# Shaping a minibinder against a family 2 glycosyltransferase

The target is a glycosyltransferase family 2 protein from Bacillota, and the sequence used here may be a single domain of it.

Target sequence: MSKVSIIVPIYKVENFLGRCINSIVNQSYKNLEIILVDDGSPDKCGVMIDEYKKSDSRIISLHKKNGGLSDARNYGMKYVTGEYVFFLDSDDYIELDTIEYLVENIKKTMLT

Starting minibinder, 63 residues: MSKEEIEIQKRLFEKYGIKAFAALVNSKKGVKYINIFLPANELSAETIDSIFELVDEVIKELQ

The two are predicted to dock like this:
């Protein structure tokens, strides 16, 4: 089963972050590496990702000085060990079968 | 798959040799947008930025 790394850059989204992380944690596809990158957020996001790490061993919580979306994505890439990567903005969310669907379809496309 | 998803996947393969799959994601405003699922070992910082720029270009072209 291929590992999927999900990189979530996080800045000033304390009211949306829970929905985002829960949509990842509850994915039907279980072989995930969940890389949460706190981009120097001034709100509760930094504390929140450390608390989520305590409840799910697939979560890696990272903290860096603010540098913007691109910088946060690239920071998270340094920790990737998965075969595939998916970037998800921290104020957005995915349907519970999204990663399973993506893995199935990318493997089908690569076999042609 | 939408025409945008197909075109993005085609161009990523043609330009970078990347076998990627485009996906719909729910925004905080309830609007779905196109995002990408990528092989991790083919990515660099410059490539990632270029990929997101290409996605934006295709969406604008096909509006």
């Amino acid at each position: 089963m291929s590992k999927v790394s999900i990189i979530v850059p996080i800045y000033k989204v304390e009211n949306f972050l829970g929905r985002c992380i829960n949509s990842i944690v509850n994915q039907s596809y279980k072989n995930l590496e969940i890389i949460l990158v706190d981009d120097g957020s001034p709100d509760k996001c930094g504390v929140m990702i450390d608390e989520y790490k305590k409840s799910d061993s697939r979560i890696i919580s990272l903290h860096k000085k603010n540098g913007g979306l691109s910088d946060a994505r690239n920071y998270g890439m340094k920790y990737v060990t998965g075969e595939y990567v998916f970037f998800l903005d921290s104020d957005d969310y995915i349907e519970l079968d999204t990663i399973e669907y993506l893995v199935e379809n990318i493997k089908k496309t690569m076999l042609t | 798959m939408s025409k945008e998803e197909i075109e993005i996947q085609k161009r990523l393969f043609e330009k970078y040799g990347i076998k990627a799959f485009a996906a719909l994601v729910n925004s905080k405003k309830g609007v779905k947008y196109i995002n990408i699922f990528l092989p991790a070992n083919e990515l660099s910082a410059e490539t990632i930025d270029s990929i997101f720029e290409l996605v934006d270009e295709v969406i604008k072209e096909l509006q």

The site centres on a target strand, Y84 to F87, entered through a loop carrying V80, G82 and E83. On one side lie the target's V4 and a helix presenting Y101, L102, V103, N105 and I106. On the other, a second target helix presents S70, R73, N74 and M77.

The starting binder pairs its second strand with the target strand, making backbone hydrogen bonds from L38 to target V85 and from A40, in the following loop, to target E83. Binder F21 and F37 face the L102 side, while the binder's second helix covers the M77 side.

All structures and binding effects described here come from computation rather than measurement. Each candidate is made from, and compared with, the best design so far, called the parent sequence.

## 1. I36->V/L38->E

I36->V/L38->E is predicted to be strongly deleterious. Both substitutions sit in the binder's second strand. Position 36 only grazes the target before and after, but L38 has a backbone hydrogen bond to target V85, whereas E38 makes no lasting contact. A charge beside this hydrophobic strand probably disturbs the pairing, although V36 may share the blame.

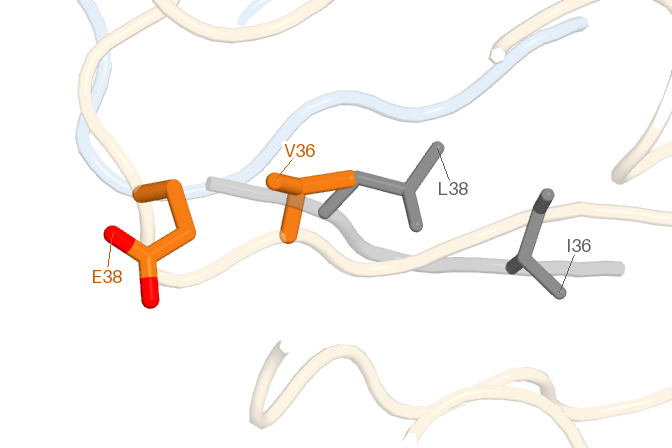
L38->E and I36->V, with the old binder overlaid on the new pose; old side chains are gray, new ones orange and target residues blue, though none is near enough to draw here. These views use one predicted model apiece and draw its polar contacts as dashes; the text goes by what most predictions agree on, which may be fewer bonds.

## 2. A40->L/F52->H

Predicted affinity is much lower for A40->L/F52->H. In the parent sequence, the small loop residue A40 nestles against target Y84 and V85, and F52 in the second helix covers target R73 and F87. The candidate cannot be placed reliably on the target, so its contacts are unknown. Crowding at 40 and added polarity at 52 are both plausible causes.

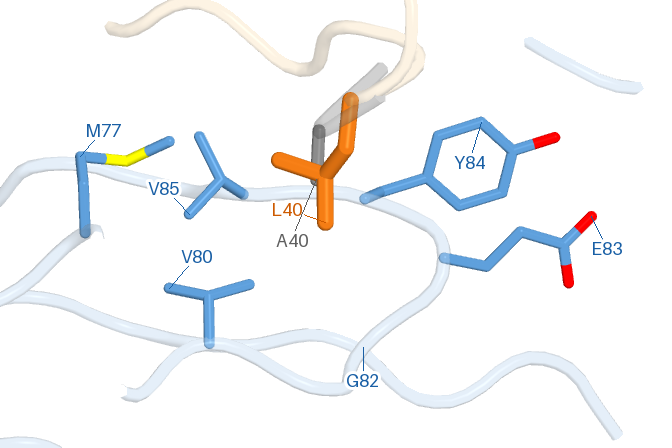
A40->L, shown with target M77, V80 and G82 to V85.

## 3. I36->Y/A40->I

I36->Y/A40->I is predicted to be severely damaging. It enlarges both a strand residue at the fringe of the interface and the alanine whose backbone bonds to target E83. No trustworthy complex emerges, so it is only a guess that the extra bulk keeps the strands apart.

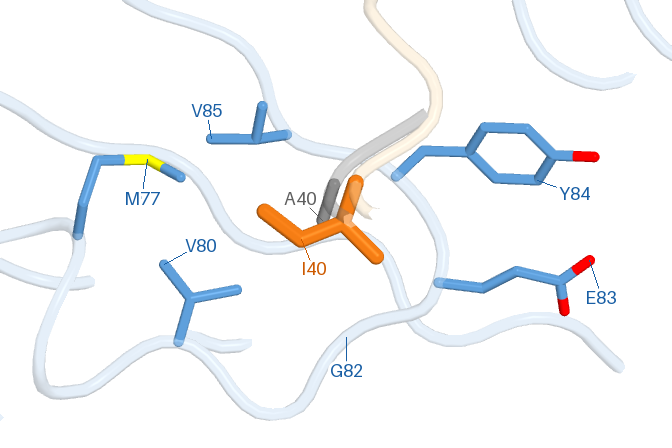
A40->I beside target V80, E83, Y84 and V85.

## 4. F37->L/A40->S

F37->L/A40->S is predicted to be beneficial. Binder L37 stays in the hydrophobic pocket formed by target Y84, L102, V103 and I106, giving up the ring's contacts with target V4 and F86. Binder S40 keeps the backbone bond to target E83 and adds hydrogen bonds to the backbone of target G82 and E83, as a short hydroxyl side chain readily can.

Either an easier fit in the pocket or the new bonds could explain the gain, which comes despite lost contacts at binder V25 and N26. This candidate becomes the parent sequence.

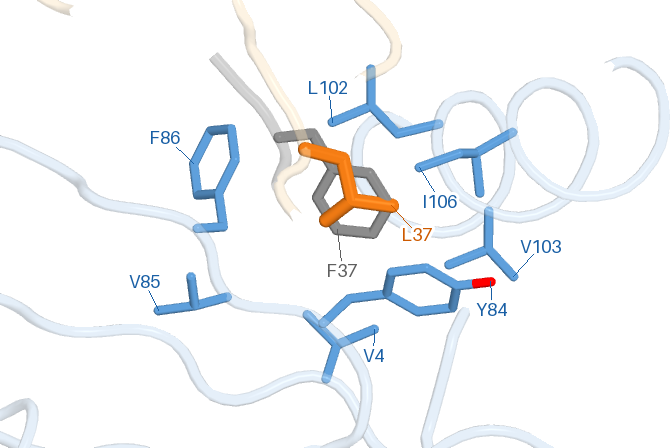
F37->L among target V4, Y84, F86, L102, V103 and I106.

## 5. N35->I/D49->R

With N35->I/D49->R, predicted affinity is far lower. In the second strand, I35 touches target F86 and L102 just as the asparagine does. The clearer change is in the second helix, where D49 hydrogen-bonds to target S70 and R49 merely brushes it. Losing that bond while reversing the charge is a likely cost, though the substitutions are not tested separately.

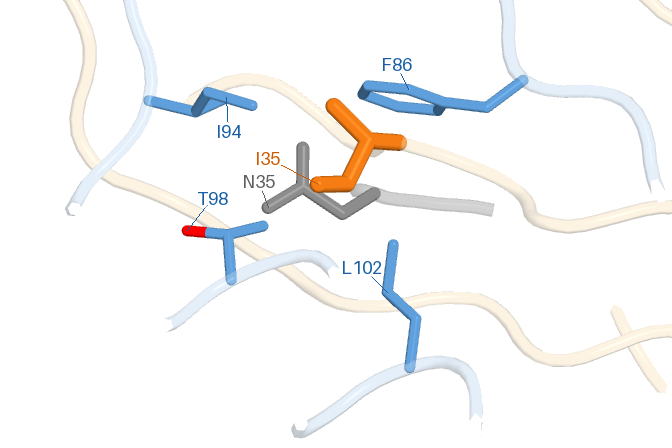
N35->I with target F86, I94, T98 and L102.

## 6. N35->M/I36->V/L37->K/L38->V

N35->M/I36->V/L37->K/L38->V is predicted to be highly deleterious. The binder moves on the target: M35 takes over the pocket held by L37, and V36 replaces residue 38 as the backbone partner of target V85. Binder K37 forms a salt bridge with target E83, while binder F21 loses target Y101, L102 and N105. The strand appears to slip by two residues, perhaps because burying methionine is easier than burying lysine.

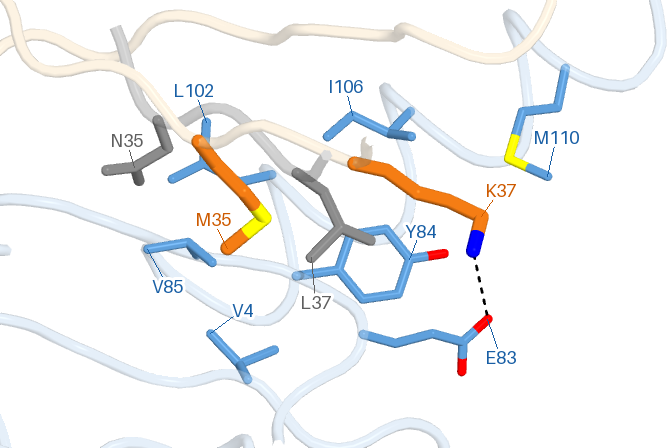
N35->M and L37->K with target E83, Y84, L102, I106 and M110, the old binder overlaid on the new pose.

## 7. L38->F/A45->V

L38->F/A45->V is predicted to be advantageous. Binder F38 preserves both the backbone bond to target V85 and the contact with target F87. In the second helix, V45 reaches target M77 as well as N74. Nearby, binder P39 gains target I106, and binder L43 gains target V85 and F87. Together, the larger nonpolar side chains seem to fill the interface more completely, and both are carried forward.

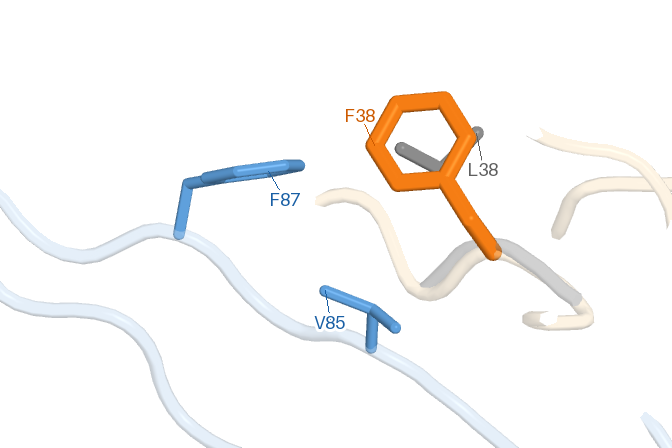
L38->F next to target V85 and F87.

## 8. F21->L/L43->M

F21->L/L43->M gives a much lower predicted affinity. From the binder's first strand, F21 spreads across target Y101, L102, N105 and I106, whereas L21 only skims target I106 and T109. In the binder's loop, M43 keeps target M77 and F87 but loses V85. Binder A20 and A22 gain contacts with the target helix, apparently too little to compensate.

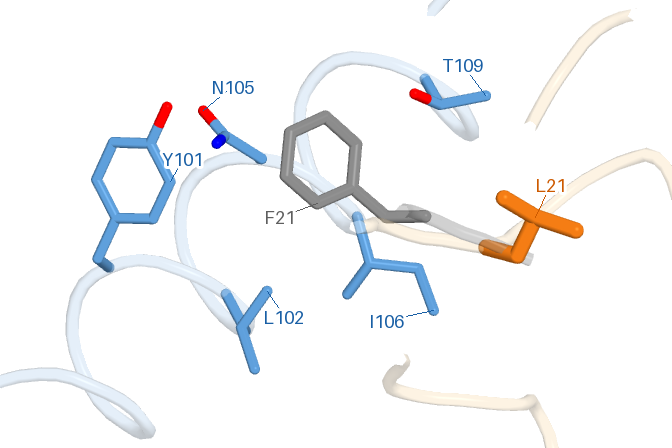
F21->L against target Y101, L102, N105, I106 and T109.

## 9. F21->Y/I36->V

F21->Y/I36->V is predicted to be very damaging. Binder Y21 retains target L102, N105 and I106 but loses Y101, and V36 remains as marginal as I36. Binder V45 also loses target M77. These modest changes do not fully explain so large an effect. The added hydroxyl may be awkward to bury, or valine may support the binder's own fold less well.

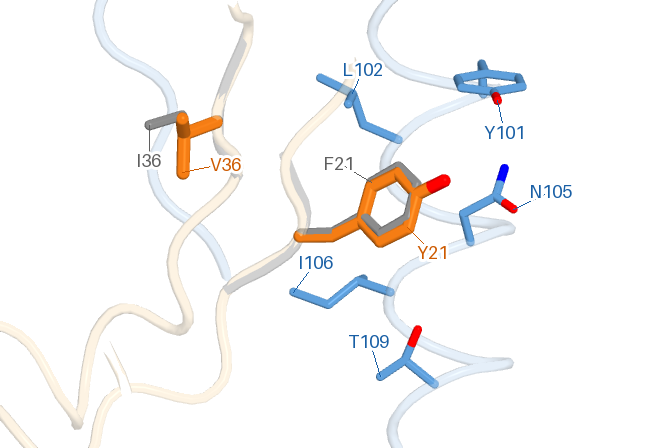
F21->Y and I36->V, with target Y101, L102, N105 and I106.

## 10. L37->W/L43->F

Predicted affinity falls steeply with L37->W/L43->F. Binder W37 touches more of the pocket than leucine does, adding target V4 and F86, but the binder is displaced. F43 holds none of the contacts that L43 makes with target M77, V85 and F87, and binder F21, P39 and S40 also lose packing. The bulkier pair probably prevents the rest of the interface from seating.

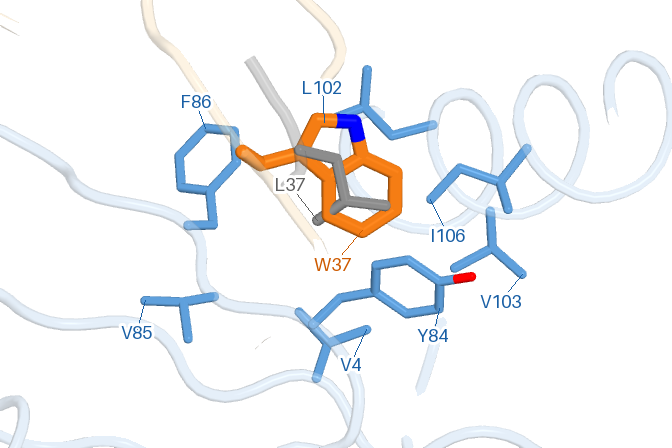
L37->W among target V4, Y84, F86, L102, V103 and I106.

## 11. A20->M/D49->N

A20->M/D49->N is predicted to be strongly deleterious. The loop residue M20 reaches target T109 and M110, beyond alanine's range, but its neighbour F21 loses target Y101, L102 and N105. Binder N49 still hydrogen-bonds to target S70. The penalty may therefore come from dislodging F21, from removing the charge at 49, or from both.

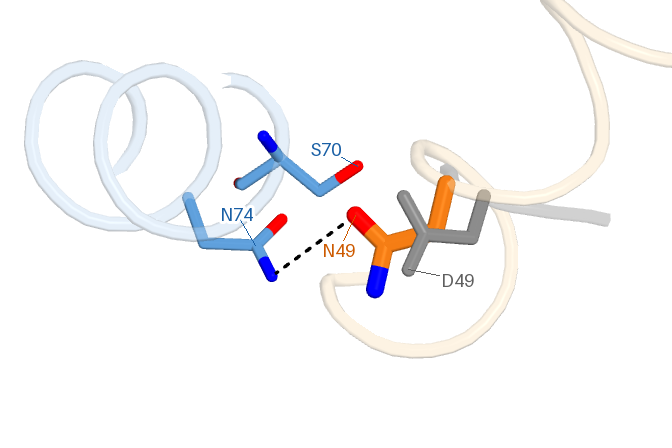
D49->N near target S70 and N74.

## 12. V45->L/D49->E

V45->L/D49->E is predicted to be neutral. Binder L45 meets target N74 and M77, as valine does. E49 rests against target S70 without the hydrogen bond, and binder I48 gains target R73. This suggests that the S70 bond is dispensable when 49 stays acidic and 45 stays nonpolar. The parent sequence is retained.

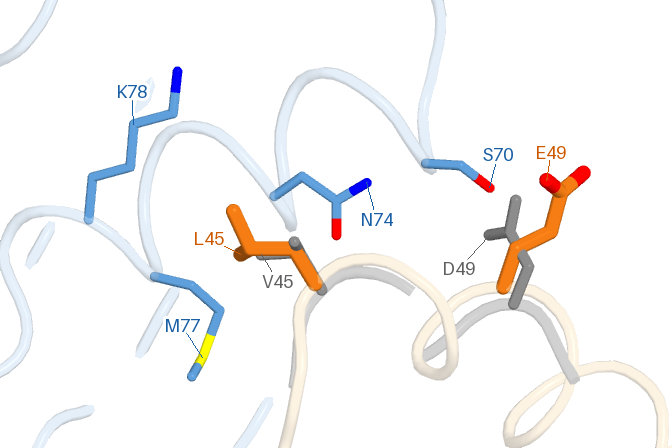
V45->L and D49->E facing target S70, N74, M77 and K78.

## 13. A23->Y/I36->Y/L37->W/D49->H

A23->Y/I36->Y/L37->W/D49->H is predicted to be severely damaging. Large aromatics enter the binder's strands, one at the pocket position beside target Y84 and L102, and the acid facing target S70 disappears. Overcrowding is a reasonable suspicion, but without a dependable model of the complex no single cause can be assigned.

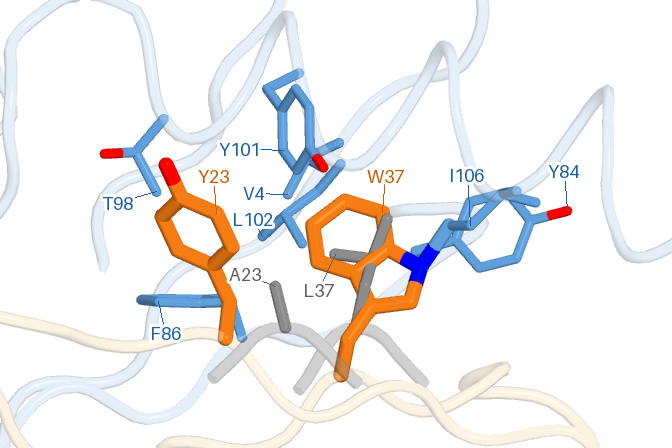
L37->W and A23->Y with target Y84, F86, T98, Y101, L102 and I106.

## 14. A23->K/F38->I/S40->V/F52->M

Predicted affinity is higher for A23->K/F38->I/S40->V/F52->M. In the first strand, the long side chain of K23 lies against target Y101, which alanine hardly reaches. Binder I38 maintains the bond to target V85 and the contact with target F87. Binder V40 trades serine's extra hydrogen bonds for packing against target V80, E83, Y84 and V85, while keeping its backbone bond. Binder M52 holds target F87 but releases R73.

Binder L37 also gains target V4, and binder P39 gains target Y84. Closer nonpolar packing around the paired strands may explain the improvement, though no substitution can be credited alone. All four enter the parent sequence.

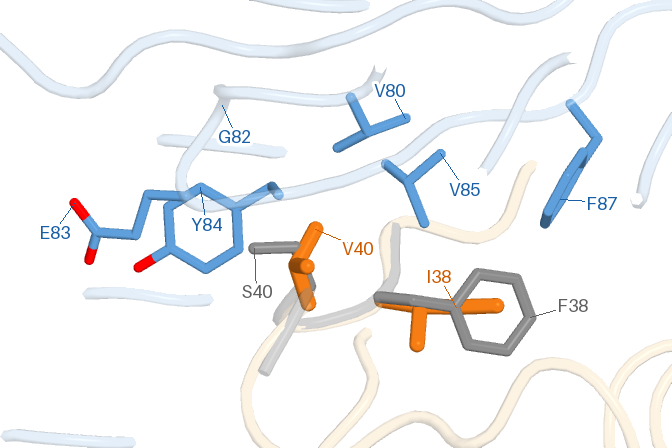
S40->V and F38->I along target V80, G82, E83, Y84, V85 and F87.

## 15. N26->H/I36->V

N26->H/I36->V is predicted to be deleterious. Neither residue at binder position 26 engages the target consistently, and position 36 only grazes target V85 and F86 either way. The contacts do not explain this result.

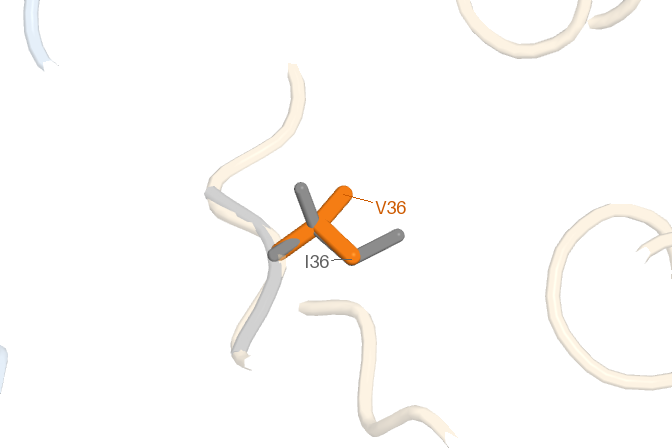
I36->V, with no target residue near enough to draw.

## 16. K23->E/I38->T

For K23->E/I38->T, predicted affinity is far lower. Binder E23 still touches target Y101, though with the opposite charge. T38 keeps the backbone bond to target V85 but loses target F87, and binder V45 loses target M77. Strand pairing alone seems insufficient without a sizeable hydrophobic side chain at 38, although the charge reversal may contribute.

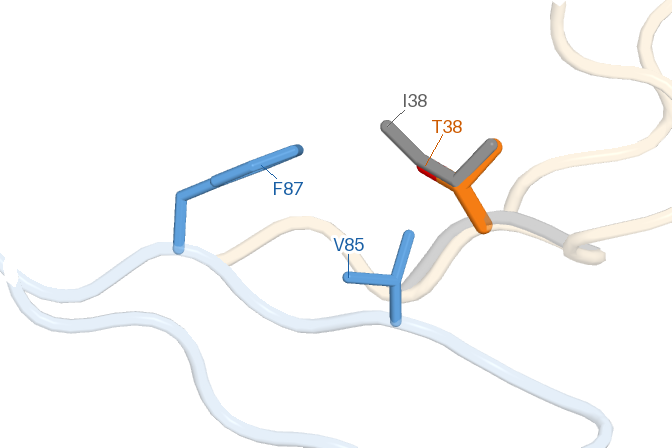
I38->T beside target V85 and F87.

## 17. F21->L/K23->M/V45->K/D49->H

F21->L/K23->M/V45->K/D49->H is predicted to be damaging. Binder L21 loses target Y101, but M23 covers target T98, Y101 and L102, perhaps partly compensating. Across the site, binder K45 loses target M77 and only brushes N74, while binder H49 lacks the bond to target S70. The second helix thus gives up both a nonpolar contact and an acid, which may account for the decline.

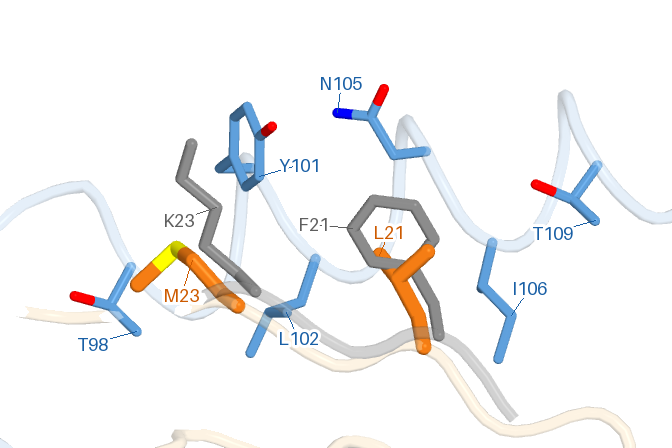
F21->L and K23->M with target T98, Y101, L102, N105 and I106.

## 18. K19->I/D49->N

K19->I/D49->N is predicted to be highly deleterious. Loop position 19 remains peripheral. Binder N49 hydrogen-bonds to target N74 as well as S70, yet binder I38 loses target F87, and binder L43 and V45 both lose target M77. The extra bond apparently cannot offset the lost packing or the altered charges.

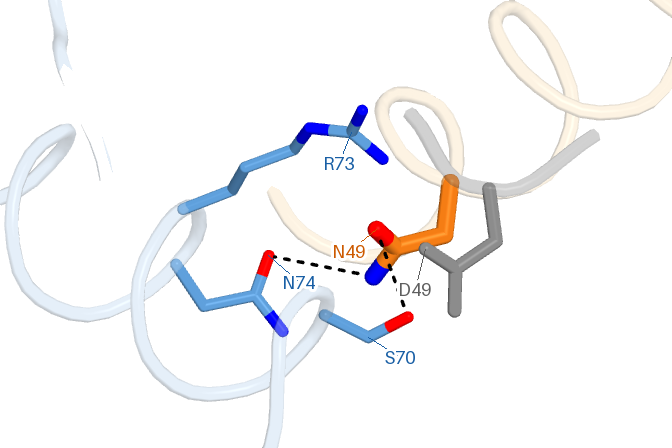
D49->N with target S70, R73 and N74.

## 19. F21->A/L37->E

F21->A/L37->E lowers predicted affinity sharply. Binder A21 loses target Y101 and offers the helix much less surface. Binder E37 loses target V103 and I106 and places a carboxylate beside target V4, Y84 and L102. Shedding water from a charge in such nonpolar surroundings is probably costly.

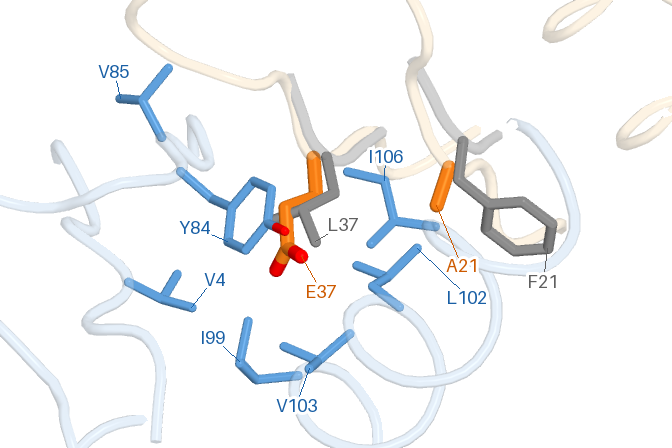
L37->E and F21->A with target V4, Y84, L102, V103 and I106.

## What this target wants from a binder

The best design is candidate 14, with a predicted affinity much higher than that of the start. It carries A23->K/F37->L/L38->I/A40->V/A45->V/F52->M.

Final sequence: MSKEEIEIQKRLFEKYGIKAFAKLVNSKKGVKYINILIPVNELSVETIDSIMELVDEVIKELQ

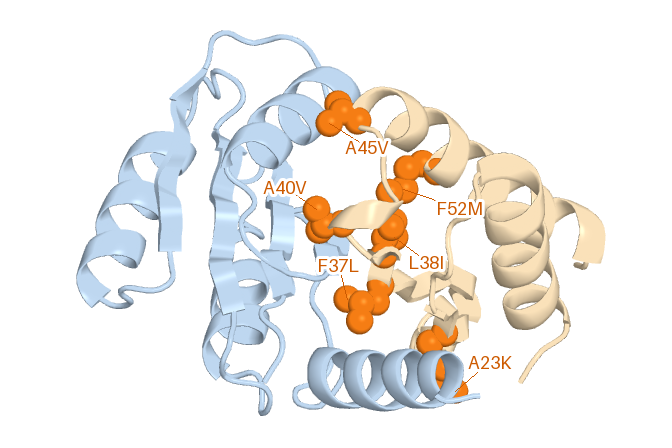
The final complex, with the target pale blue, the binder pale orange and side chains that differ from the start as orange spheres.

The predictions favor a paired strand with hydrophobic packing on both sides. Because the substitutions come in groups, preferences at single positions are inferences. Binder positions 38 and 40 supply backbone bonds to target V85 and E83. Position 38 suits isoleucine, leucine or phenylalanine over target F87. Position 40 suits a compact residue such as valine or serine, while leucine and isoleucine there appear only in poorly predicted complexes.

Toward target L102 and I106, the predictions favor phenylalanine at binder position 21 and leucine at 37, supported by binder K23, N35 and P39. Toward target M77 and F87, they favor the nonpolar binder residues L43, I48 and M52, with valine or leucine at 45. Near target S70, they favor an acid at binder position 49.

The changes to avoid are charge or tryptophan at 37, polar side chains at 38, and replacement of F21 or the acid at 49. Binder I36 is also worth keeping despite its slight contact, since every candidate that alters it has lower predicted affinity. Above all, the predictions disfavor new local contacts that come at the expense of strand register or the surrounding packing.